Mutating a minibinder against a Sphingobacterium Fur family protein

The surface this binder covers on its target, a ferric uptake regulator family protein from Sphingobacterium, is built from two helices and the neighbouring loops. Aromatic and aliphatic side chains line the helices, with a pair of aspartates on one of them, and a loop rich in arginine and lysine lies to one side. The binder is an 88-residue helical miniprotein. All the structures and binding outcomes here come from computation, not experiment.

Target sequence: MRYNKTQQAILSVLEARAQPIYADDIFMQLNTVTKCHSYAAIYRNIQVLCEEGIIIAEKSTTARRKTLQIVHQK

Starting binder sequence: SEKEDIEVVRKLARIFKMPGFNKKERKEVVRNEIRFNNESIKEQIEFIKDLIKNAKKLYKKEGSETIKEIIEIMKEVKKEFEKELKAQ

Computed backbone of the complex, before any changes:
Amino acid sequence: MRYNKTQQAILSVLEARAQPIYADDIFMQLNTVTKCHSYAAIYRNIQVLCEEGIIIAEKSTTARRKTLQIVHQK
Amino acid sequence: SEKEDIEVVRKLARIFKMPGFNKKERKEVVRNEIRFNNESIKEQIEFIKDLIKNAKKLYKKEGSETIKEIIEIMKEVKKEFEKELKAQ
């Protein structure tokens, strides 16, 4: 397994969603039952996953927040 | 847009109501929400300025203590970003 526990949790949230979502949605979902992931840790790991090309963050010129989704098979 | 800024403020309000997060952690949430969604320090400052403006409008309408706290924390974070801009 090449992903750490926080990265695995982020990917699980994104795989369960039919559409792109925001980082704050991931934060809320991961901490809903019990507080276990800081926003800073989630943010860092989203950036790592983006840099590796595993997920993509997109923002149109008029949007305030980036949407996140898994990159499926290039 | 004002609508999108209010959506962000309302999301932050939901997060601030989650149990177990102290003020330092709430400030971290605000800081990271702004940084993740904006590439440059100048963009981060512009975003948080707009958020403060629209959060004040929402506070005037609703009087929420949570929104008041969000405004105060956003002002602190804005000062941090402005300091960072000068230090570049």
């Amino acid at each position: 397994m090449r992903y750490n526990k926080t990265q695995q949790a982020i990917l699980s949230v994104l795989e369960a969603r039919a559409q792109p979502i925001y980082a704050d949605d991931i934060f809320m979902q991961l901490n809903t039952v019990t507080k276990c992931h800081s926003y800073a840790a989630i943010y860092r790991n989203i950036q790592v996953l983006c840099e590796e090309g595993i997920i993509i963050a997109e923002k149109s010129t008029t949007a305030r927040r980036k949407t996140l989704q898994i990159v499926h098979q290039k | 847009s004002e609508k999108e800024d209010i959506e962000v403020v309302r999301k932050l309000a939901r997060i601030f109501k989650m149990p177990g997060f102290n003020k330092k952690e709430r400030k971290e949430v605000v800081r990271n929400e702004i940084r993740f969604n904006n590439e440059s320090i100048k963009e981060q400052i512009e975003f948080i300025k707009d958020l403060i403006k629209n959060a004040k409008k929402l506070y005037k309408k609703e009087g929420s203590e949570t929104i008041k706290e969000i405004i105060e924390i956003m002002k602190e974070v804005k000062k941090e970003f402005e300091k960072e801009l000068k230090a570049q």

Each mutant is made from the baseline, the best design so far, and judged against it. The starting binder is the first baseline.

The F21R and E28W double mutant shows much poorer predicted binding. Binder Phe21, in the loop between helices 1 and 2, lies against the target's Phe27, Asn31 and Lys35. Arginine keeps only Lys35, bringing positive charge up against positive charge. On helix 2, binder Glu28 only grazes target residues 38 to 40, and tryptophan there finds no lasting contact. Trading aromatic packing for repulsion is a plausible cause, but the two mutations cannot be separated.

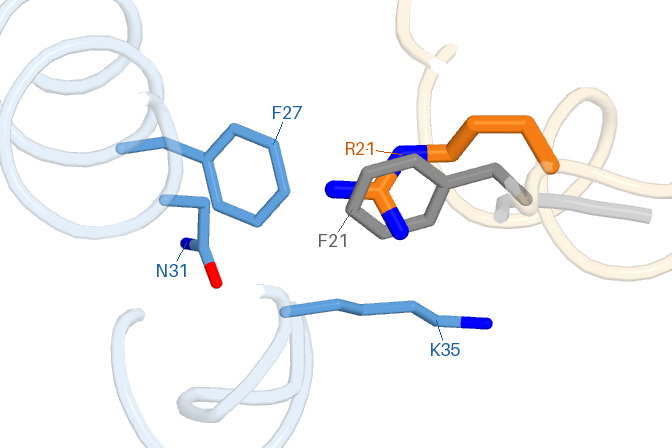
F21R beside target Phe27, Asn31 and Lys35, with the old side chain in gray, the new one in orange and the target's residues in blue. Throughout, dashed lines are the polar contacts of just the one model drawn; only those that persist from model to model count as bonds in the text.

For M18F with E28M, the expected effect on affinity is strongly detrimental. Binder Met18, in the same loop, rests on target Met28 and Asn31, and phenylalanine extends this to Thr32, Thr34 and Lys35. The new methionine on helix 2 reaches target Ala40. Meanwhile binder Lys11 and Arg14 both come off target Met28, and Lys11 stops packing on Asp24. The local gains may come at the price of unseating helix 1, though either mutation could be responsible.

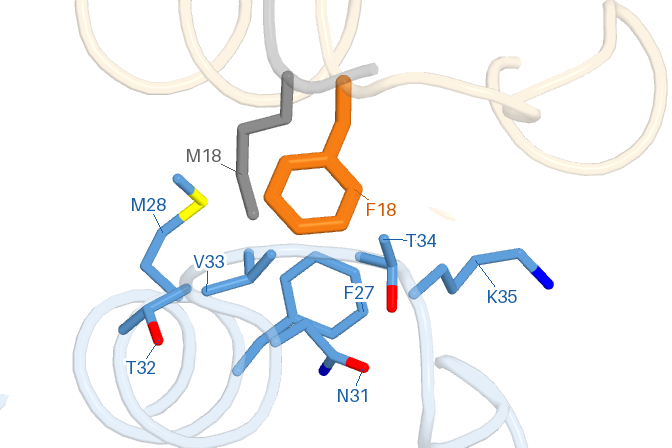
M18F among target Phe27, Met28, Asn31, Thr32, Thr34 and Lys35.

With K11H, the modelled association seems to deteriorate. From helix 1, binder Lys11 forms salt bridges with target Asp24 and Asp25 and packs on Asp24 and Met28. Histidine, shorter and mostly uncharged, keeps the packing but loses the salt bridges. It also removes a close approach of like charges with target Arg65, but pairing with the aspartates appears to matter more.

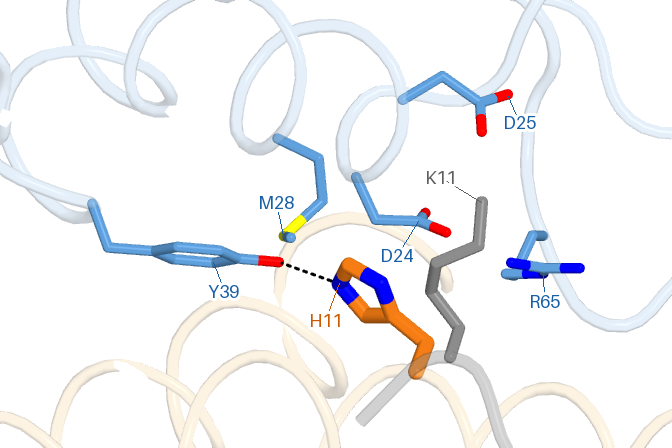
K11H with target Asp24, Asp25, Met28 and Arg65.

Following E33G, the complex is predicted to be less stable. Binder Glu33, on helix 2, looks awkward because it lies against the like-charged target Asp24, yet it also hydrogen bonds to target Tyr39. Glycine removes the repulsion along with the bond and the packing, leaving only a glancing contact with the tyrosine. Those interactions probably outweigh the charge penalty, and glycine may also weaken the helix.

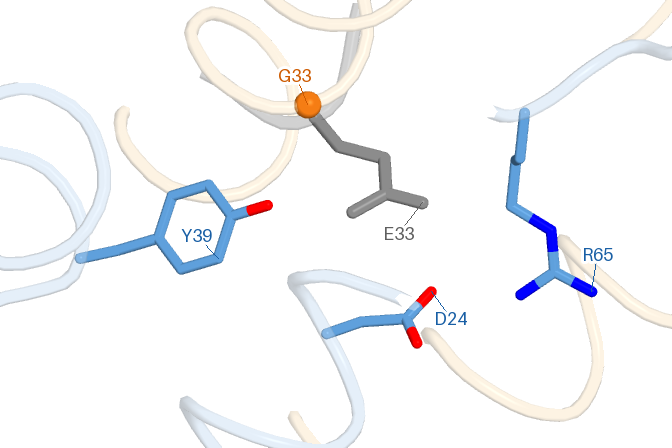
E33G near target Asp24, Tyr39 and Arg65.

Between the baseline and the D5L mutant, the better predicted binder is the baseline. Binder Asp5, early in helix 1, makes a salt bridge with target Arg64, which leucine hardly reaches. Binder Glu4 picks up hydrogen bonds to the backbone of that target loop, while some packing slips further along the interface. The exposed arginine seems better served by a carboxylate here than by a hydrocarbon.

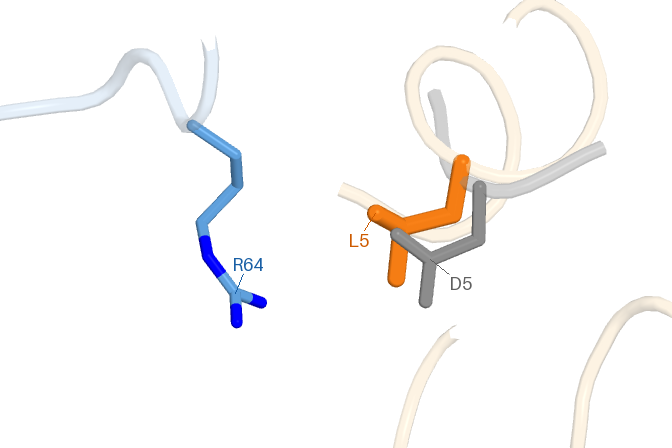
D5L next to target Arg64.

If F36D is applied to the binder, predicted binding drops steeply. Binder Phe36, on helix 2, nestles among the target's Ala23, Tyr43, Ile46, Lys66 and Leu68, and its backbone hydrogen bonds to Lys66. The aspartate mutant cannot be placed on the target with any confidence, so there are no new contacts to read. A small, charged group is presumably a costly replacement for a ring in this largely hydrophobic pocket.

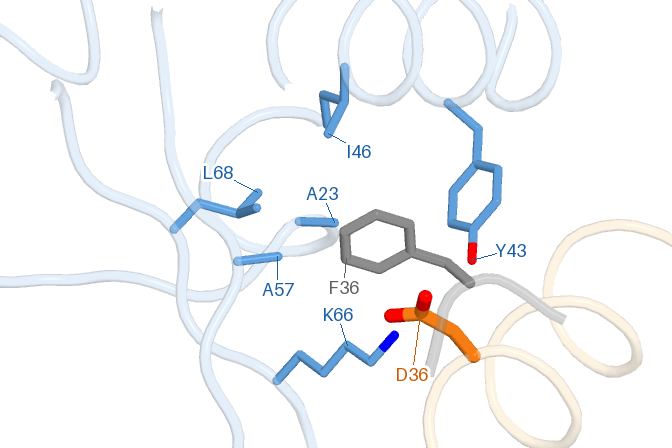
F36D with target Ala23, Tyr43, Ile46, Lys66 and Leu68.

The E25K mutant shows poorer binding in the model. Binder Glu25, near the start of helix 2, pairs with target Lys35. Reversing the charge breaks that salt bridge, and the new lysine settles on nothing in the target. Binder Lys11 and Met18 also lose their packing on target Met28, which suggests that this peripheral ion pair helps seat the neighbouring surface.

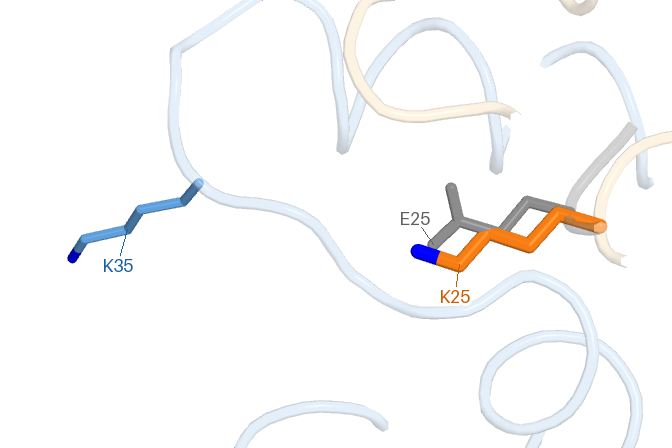
E25K alongside target Lys35.

The predicted effect of I15V on affinity is detrimental. Binder Ile15, late in helix 1, covers target Phe27 and Met28. Valine, a carbon shorter, keeps Phe27 and touches Tyr39 but gives up Met28, and binder Lys11 loses its packing on that methionine too. The position seems to need enough reach to span both hydrophobic side chains.

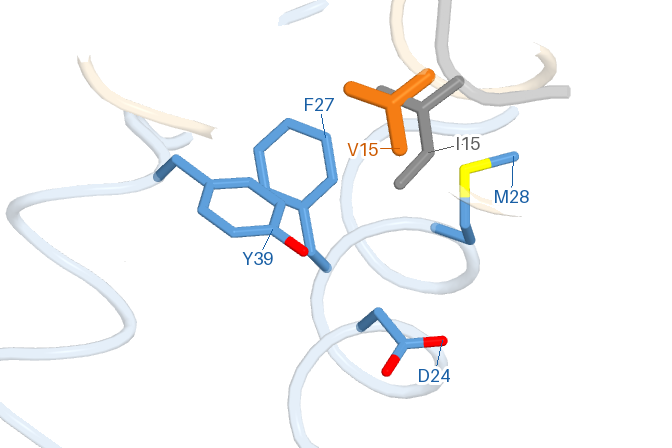
I15V among target Asp24, Phe27, Met28 and Tyr39.

With G20A and F36L together, the computed association deteriorates sharply. At binder position 20, in the loop, alanine preserves the glycine's backbone hydrogen bond to target Lys35. At position 36, leucine retains only Tyr43 of the target pocket and loses the backbone bond to Lys66. New polar contacts from binder Glu4 and Glu33 to the basic loop do not compensate. An underfilled pocket would fit with the F36D result, although a cost from replacing the flexible glycine cannot be excluded.

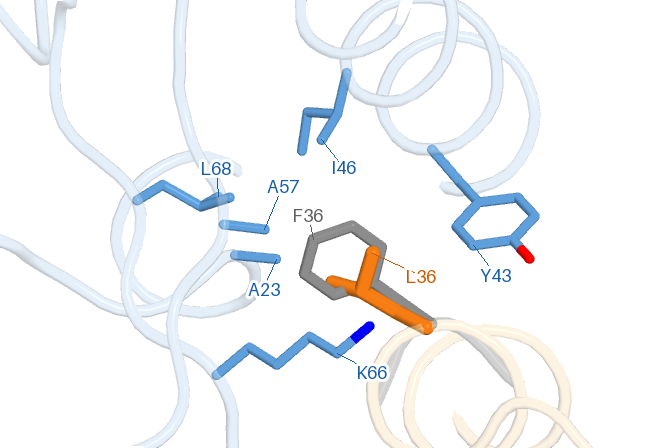
F36L with target Ala23, Tyr43, Ile46, Lys66 and Leu68.

Following I15L and E28D, the modelled complex is less stable. Leucine at binder position 15 covers target Phe27 and Met28 just as isoleucine does, and aspartate at binder position 28 merely brushes target Tyr39. The contacts change too little to explain the result or to single out either mutation.

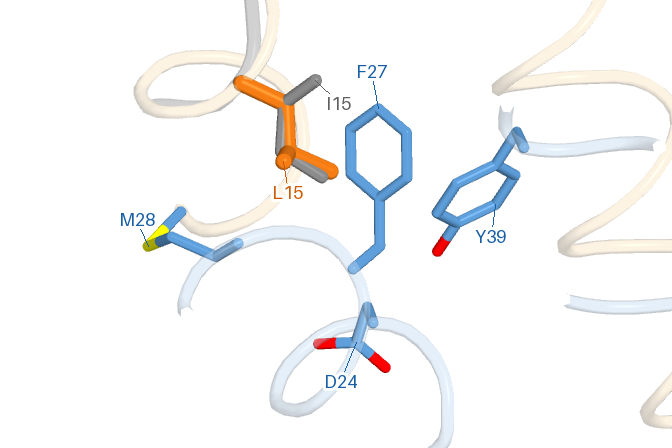
I15L near target Asp24, Phe27, Met28 and Tyr39.

Of the baseline and the E4Q mutant, the better predicted binder is the mutant. Binder Glu4, at the start of helix 1, simply leans on target Arg64, without a salt bridge. Glutamine keeps that packing and adds hydrogen bonds to the backbone of target Thr62 and Arg64. Its amide can donate hydrogen bonds, which a carboxylate cannot, but the benefit could equally come from shedding a charge close to the loop backbone. E4Q is carried into the new baseline.

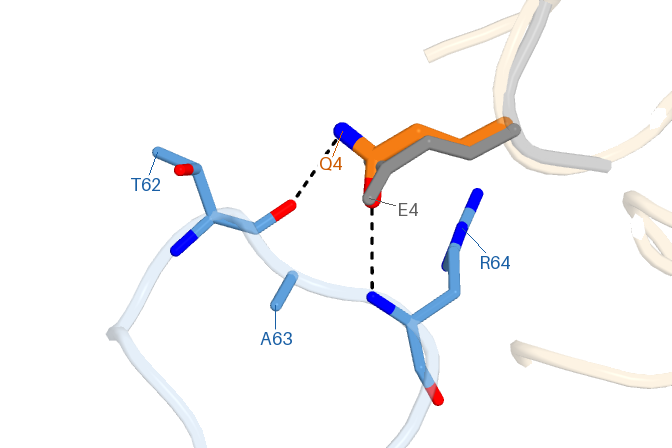
E4Q against target Thr62, Ala63 and Arg64.

If F21W is introduced, predicted binding goes up. In the binder's loop, tryptophan keeps the phenylalanine's contacts with target Phe27, Asn31 and Lys35 and extends to Ser38. The larger ring probably covers this patch more fully, without the positive charge that arginine brought to it. Binder Asn32 loses its contact with target Ala40, but the balance is favorable, and F21W joins E4Q in the baseline.

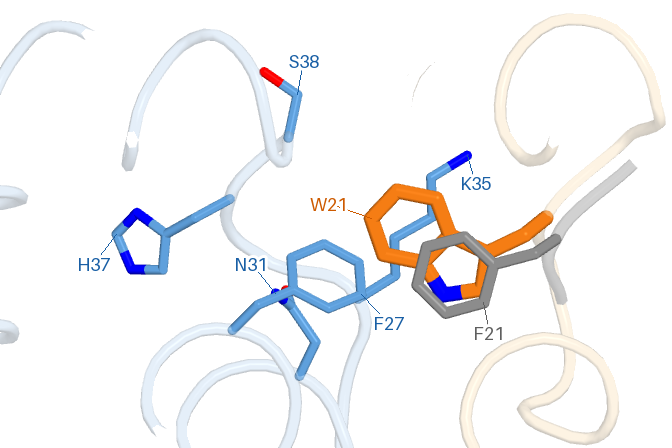
F21W with target Phe27, Asn31, Lys35 and Ser38.

The V8A and F47W double mutant shows poorer predicted binding. Binder Val8, on helix 1, packs against target Arg65, and alanine is too short to hold that contact. On helix 3, binder Phe47 lies on target Arg64, and tryptophan spreads onto Arg65 as well. Binder Glu33 also stops packing on target Asp24. The bigger ring may be taking up space left by the valine, but the net result is a loss.

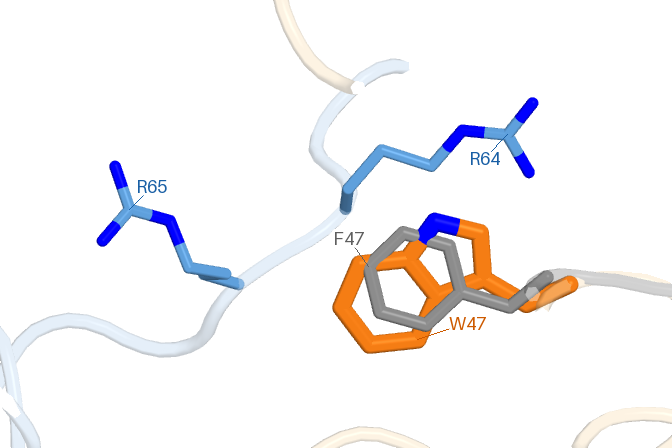
F47W, from the double mutant, beside target Arg64 and Arg65.

For F47W alone, essentially no effect on affinity is expected. With binder Val8 in place, tryptophan lies on target Arg64 just as phenylalanine does, and either flat ring seems an adequate partner for the arginine. This points to V8A as the likely liability in the double mutant. The baseline keeps Phe47.

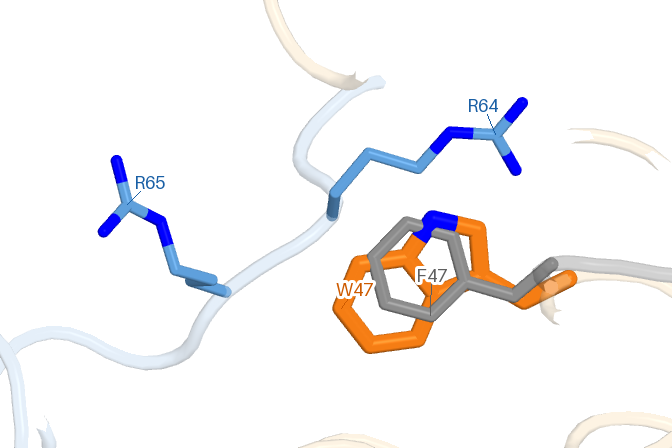
F47W, as a single mutation, beside target Arg64 and Arg65.

With M18L, the modelled association seems to hold. In the current baseline, binder Met18 rests on target Phe27 and Asn31. Leucine keeps Asn31 and exchanges Phe27 for Met28, while binder Arg14 comes off that same methionine. This looks like an even trade between hydrophobic side chains of similar size, and the baseline retains Met18.

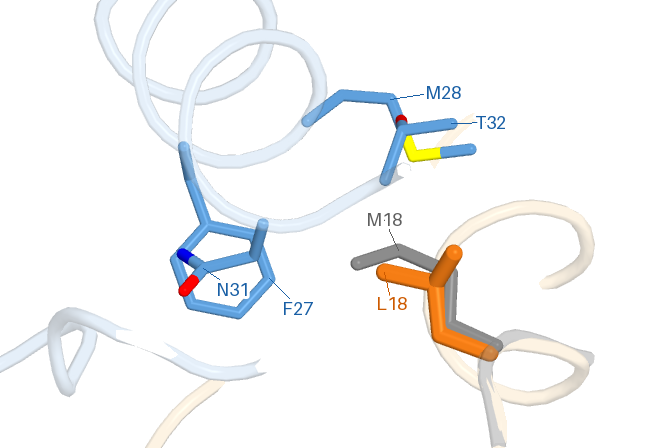
M18L among target Phe27, Met28, Asn31 and Thr32.

Following V29I and N32L, the complex is predicted to be more stable. Both mutations lie on binder helix 2. Isoleucine at 29 keeps the valine's contacts with target Phe27 and Tyr39 while adding a little bulk. Binder Asn32 by now touches only Tyr39, whereas leucine covers Tyr39, Ala40 and Tyr43. The asparagine reached those same residues in the starting design, so the gain may lie in offering them a nonpolar surface, and leucine also suits a helix better. Neither mutation is tested alone, and both enter the baseline.

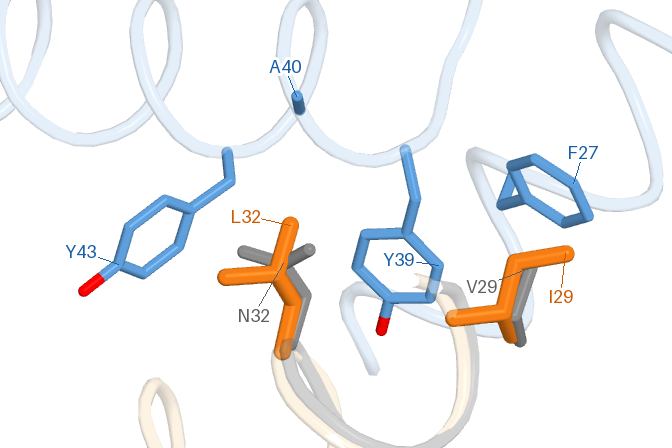
N32L and V29I against target Phe27, Tyr39, Ala40 and Tyr43.

Between the baseline and the E33K mutant, the better predicted binder is the baseline. Lysine at this helix 2 position turns the repulsion with target Asp24 into a salt bridge, but it loses the hydrogen bond to Tyr39 and comes close to the positive Arg65. Binder Lys11 gives up its own bridge to Asp24, so one ion pair merely replaces another. Binder Phe36 also loses target Leu68, and binder Glu39 its salt bridge with target Lys66. Glycine and lysine both forfeit the Tyr39 bond, which suggests that it is a large part of the glutamate's value.

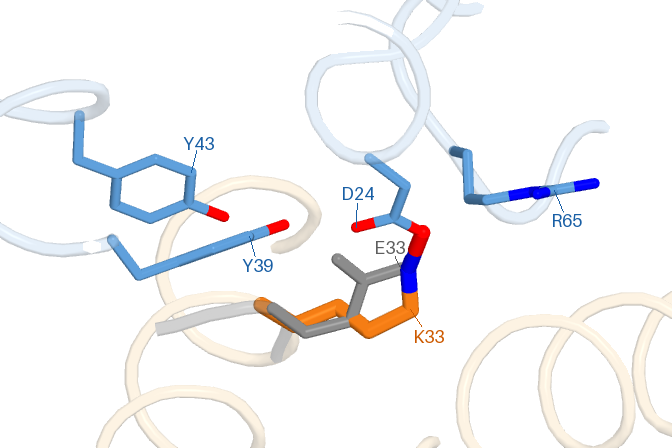
E33K with target Asp24, Tyr39, Tyr43 and Arg65.

If Q4L is applied, predicted binding stays about flat. Leucine at the start of binder helix 1 still packs on target Arg64 but cannot make the glutamine's hydrogen bonds to the Thr62 and Arg64 backbone. Those bonds therefore seem dispensable, or replaceable by nonpolar contact, and the earlier gain from E4Q may owe more to removing the charge. The baseline keeps Gln4.

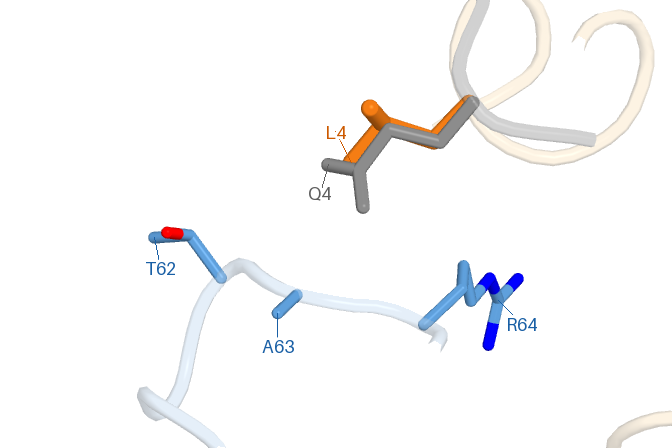
Q4L against target Thr62, Ala63 and Arg64.

The best design overall carries E4Q, F21W, V29I and N32L. It is predicted to bind far better than the starting design, and its interface is modelled with confidence.

Final binder sequence: SEKQDIEVVRKLARIFKMPGWNKKERKEIVRLEIRFNNESIKEQIEFIKDLIKNAKKLYKKEGSETIKEIIEIMKEVKKEFEKELKAQ

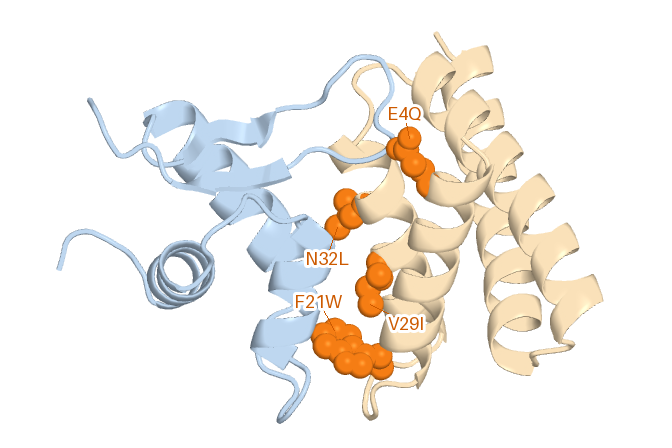
The whole final complex, with the target in pale blue, the binder in pale orange and the side chains that differ from the start as orange spheres.

What the predictions favor against this target is a well-filled hydrophobic centre bordered by matched charges. Binder position 36 calls for phenylalanine in the pocket formed by target Ala23, Tyr43, Ile46 and Leu68. Tryptophan at 21, isoleucine at 15, and the pairing of isoleucine at 29 with leucine at 32 cover the surface around target Phe27, Met28 and Tyr39. At the border, the models prefer binder Lys11 facing target Asp24 and Asp25, Glu25 facing Lys35, and Glu33 bonded to Tyr39. The target's basic loop is best met by binder Asp5, Val8 and an uncharged residue at 4. There is some latitude, with glutamine or leucine at 4, methionine or leucine at 18, and phenylalanine or tryptophan at 47.

The predictions argue against shrinking the hydrophobic side chains at binder positions 15 and 36, and probably 8, against breaking the established salt bridges, and against putting positive charge near target Lys35. Replacing binder Glu33 to relieve its apparent repulsion is also disfavored. Binder Glu28 remains an open question, since every mutant that alters it fares worse in the models but also carries a second mutation.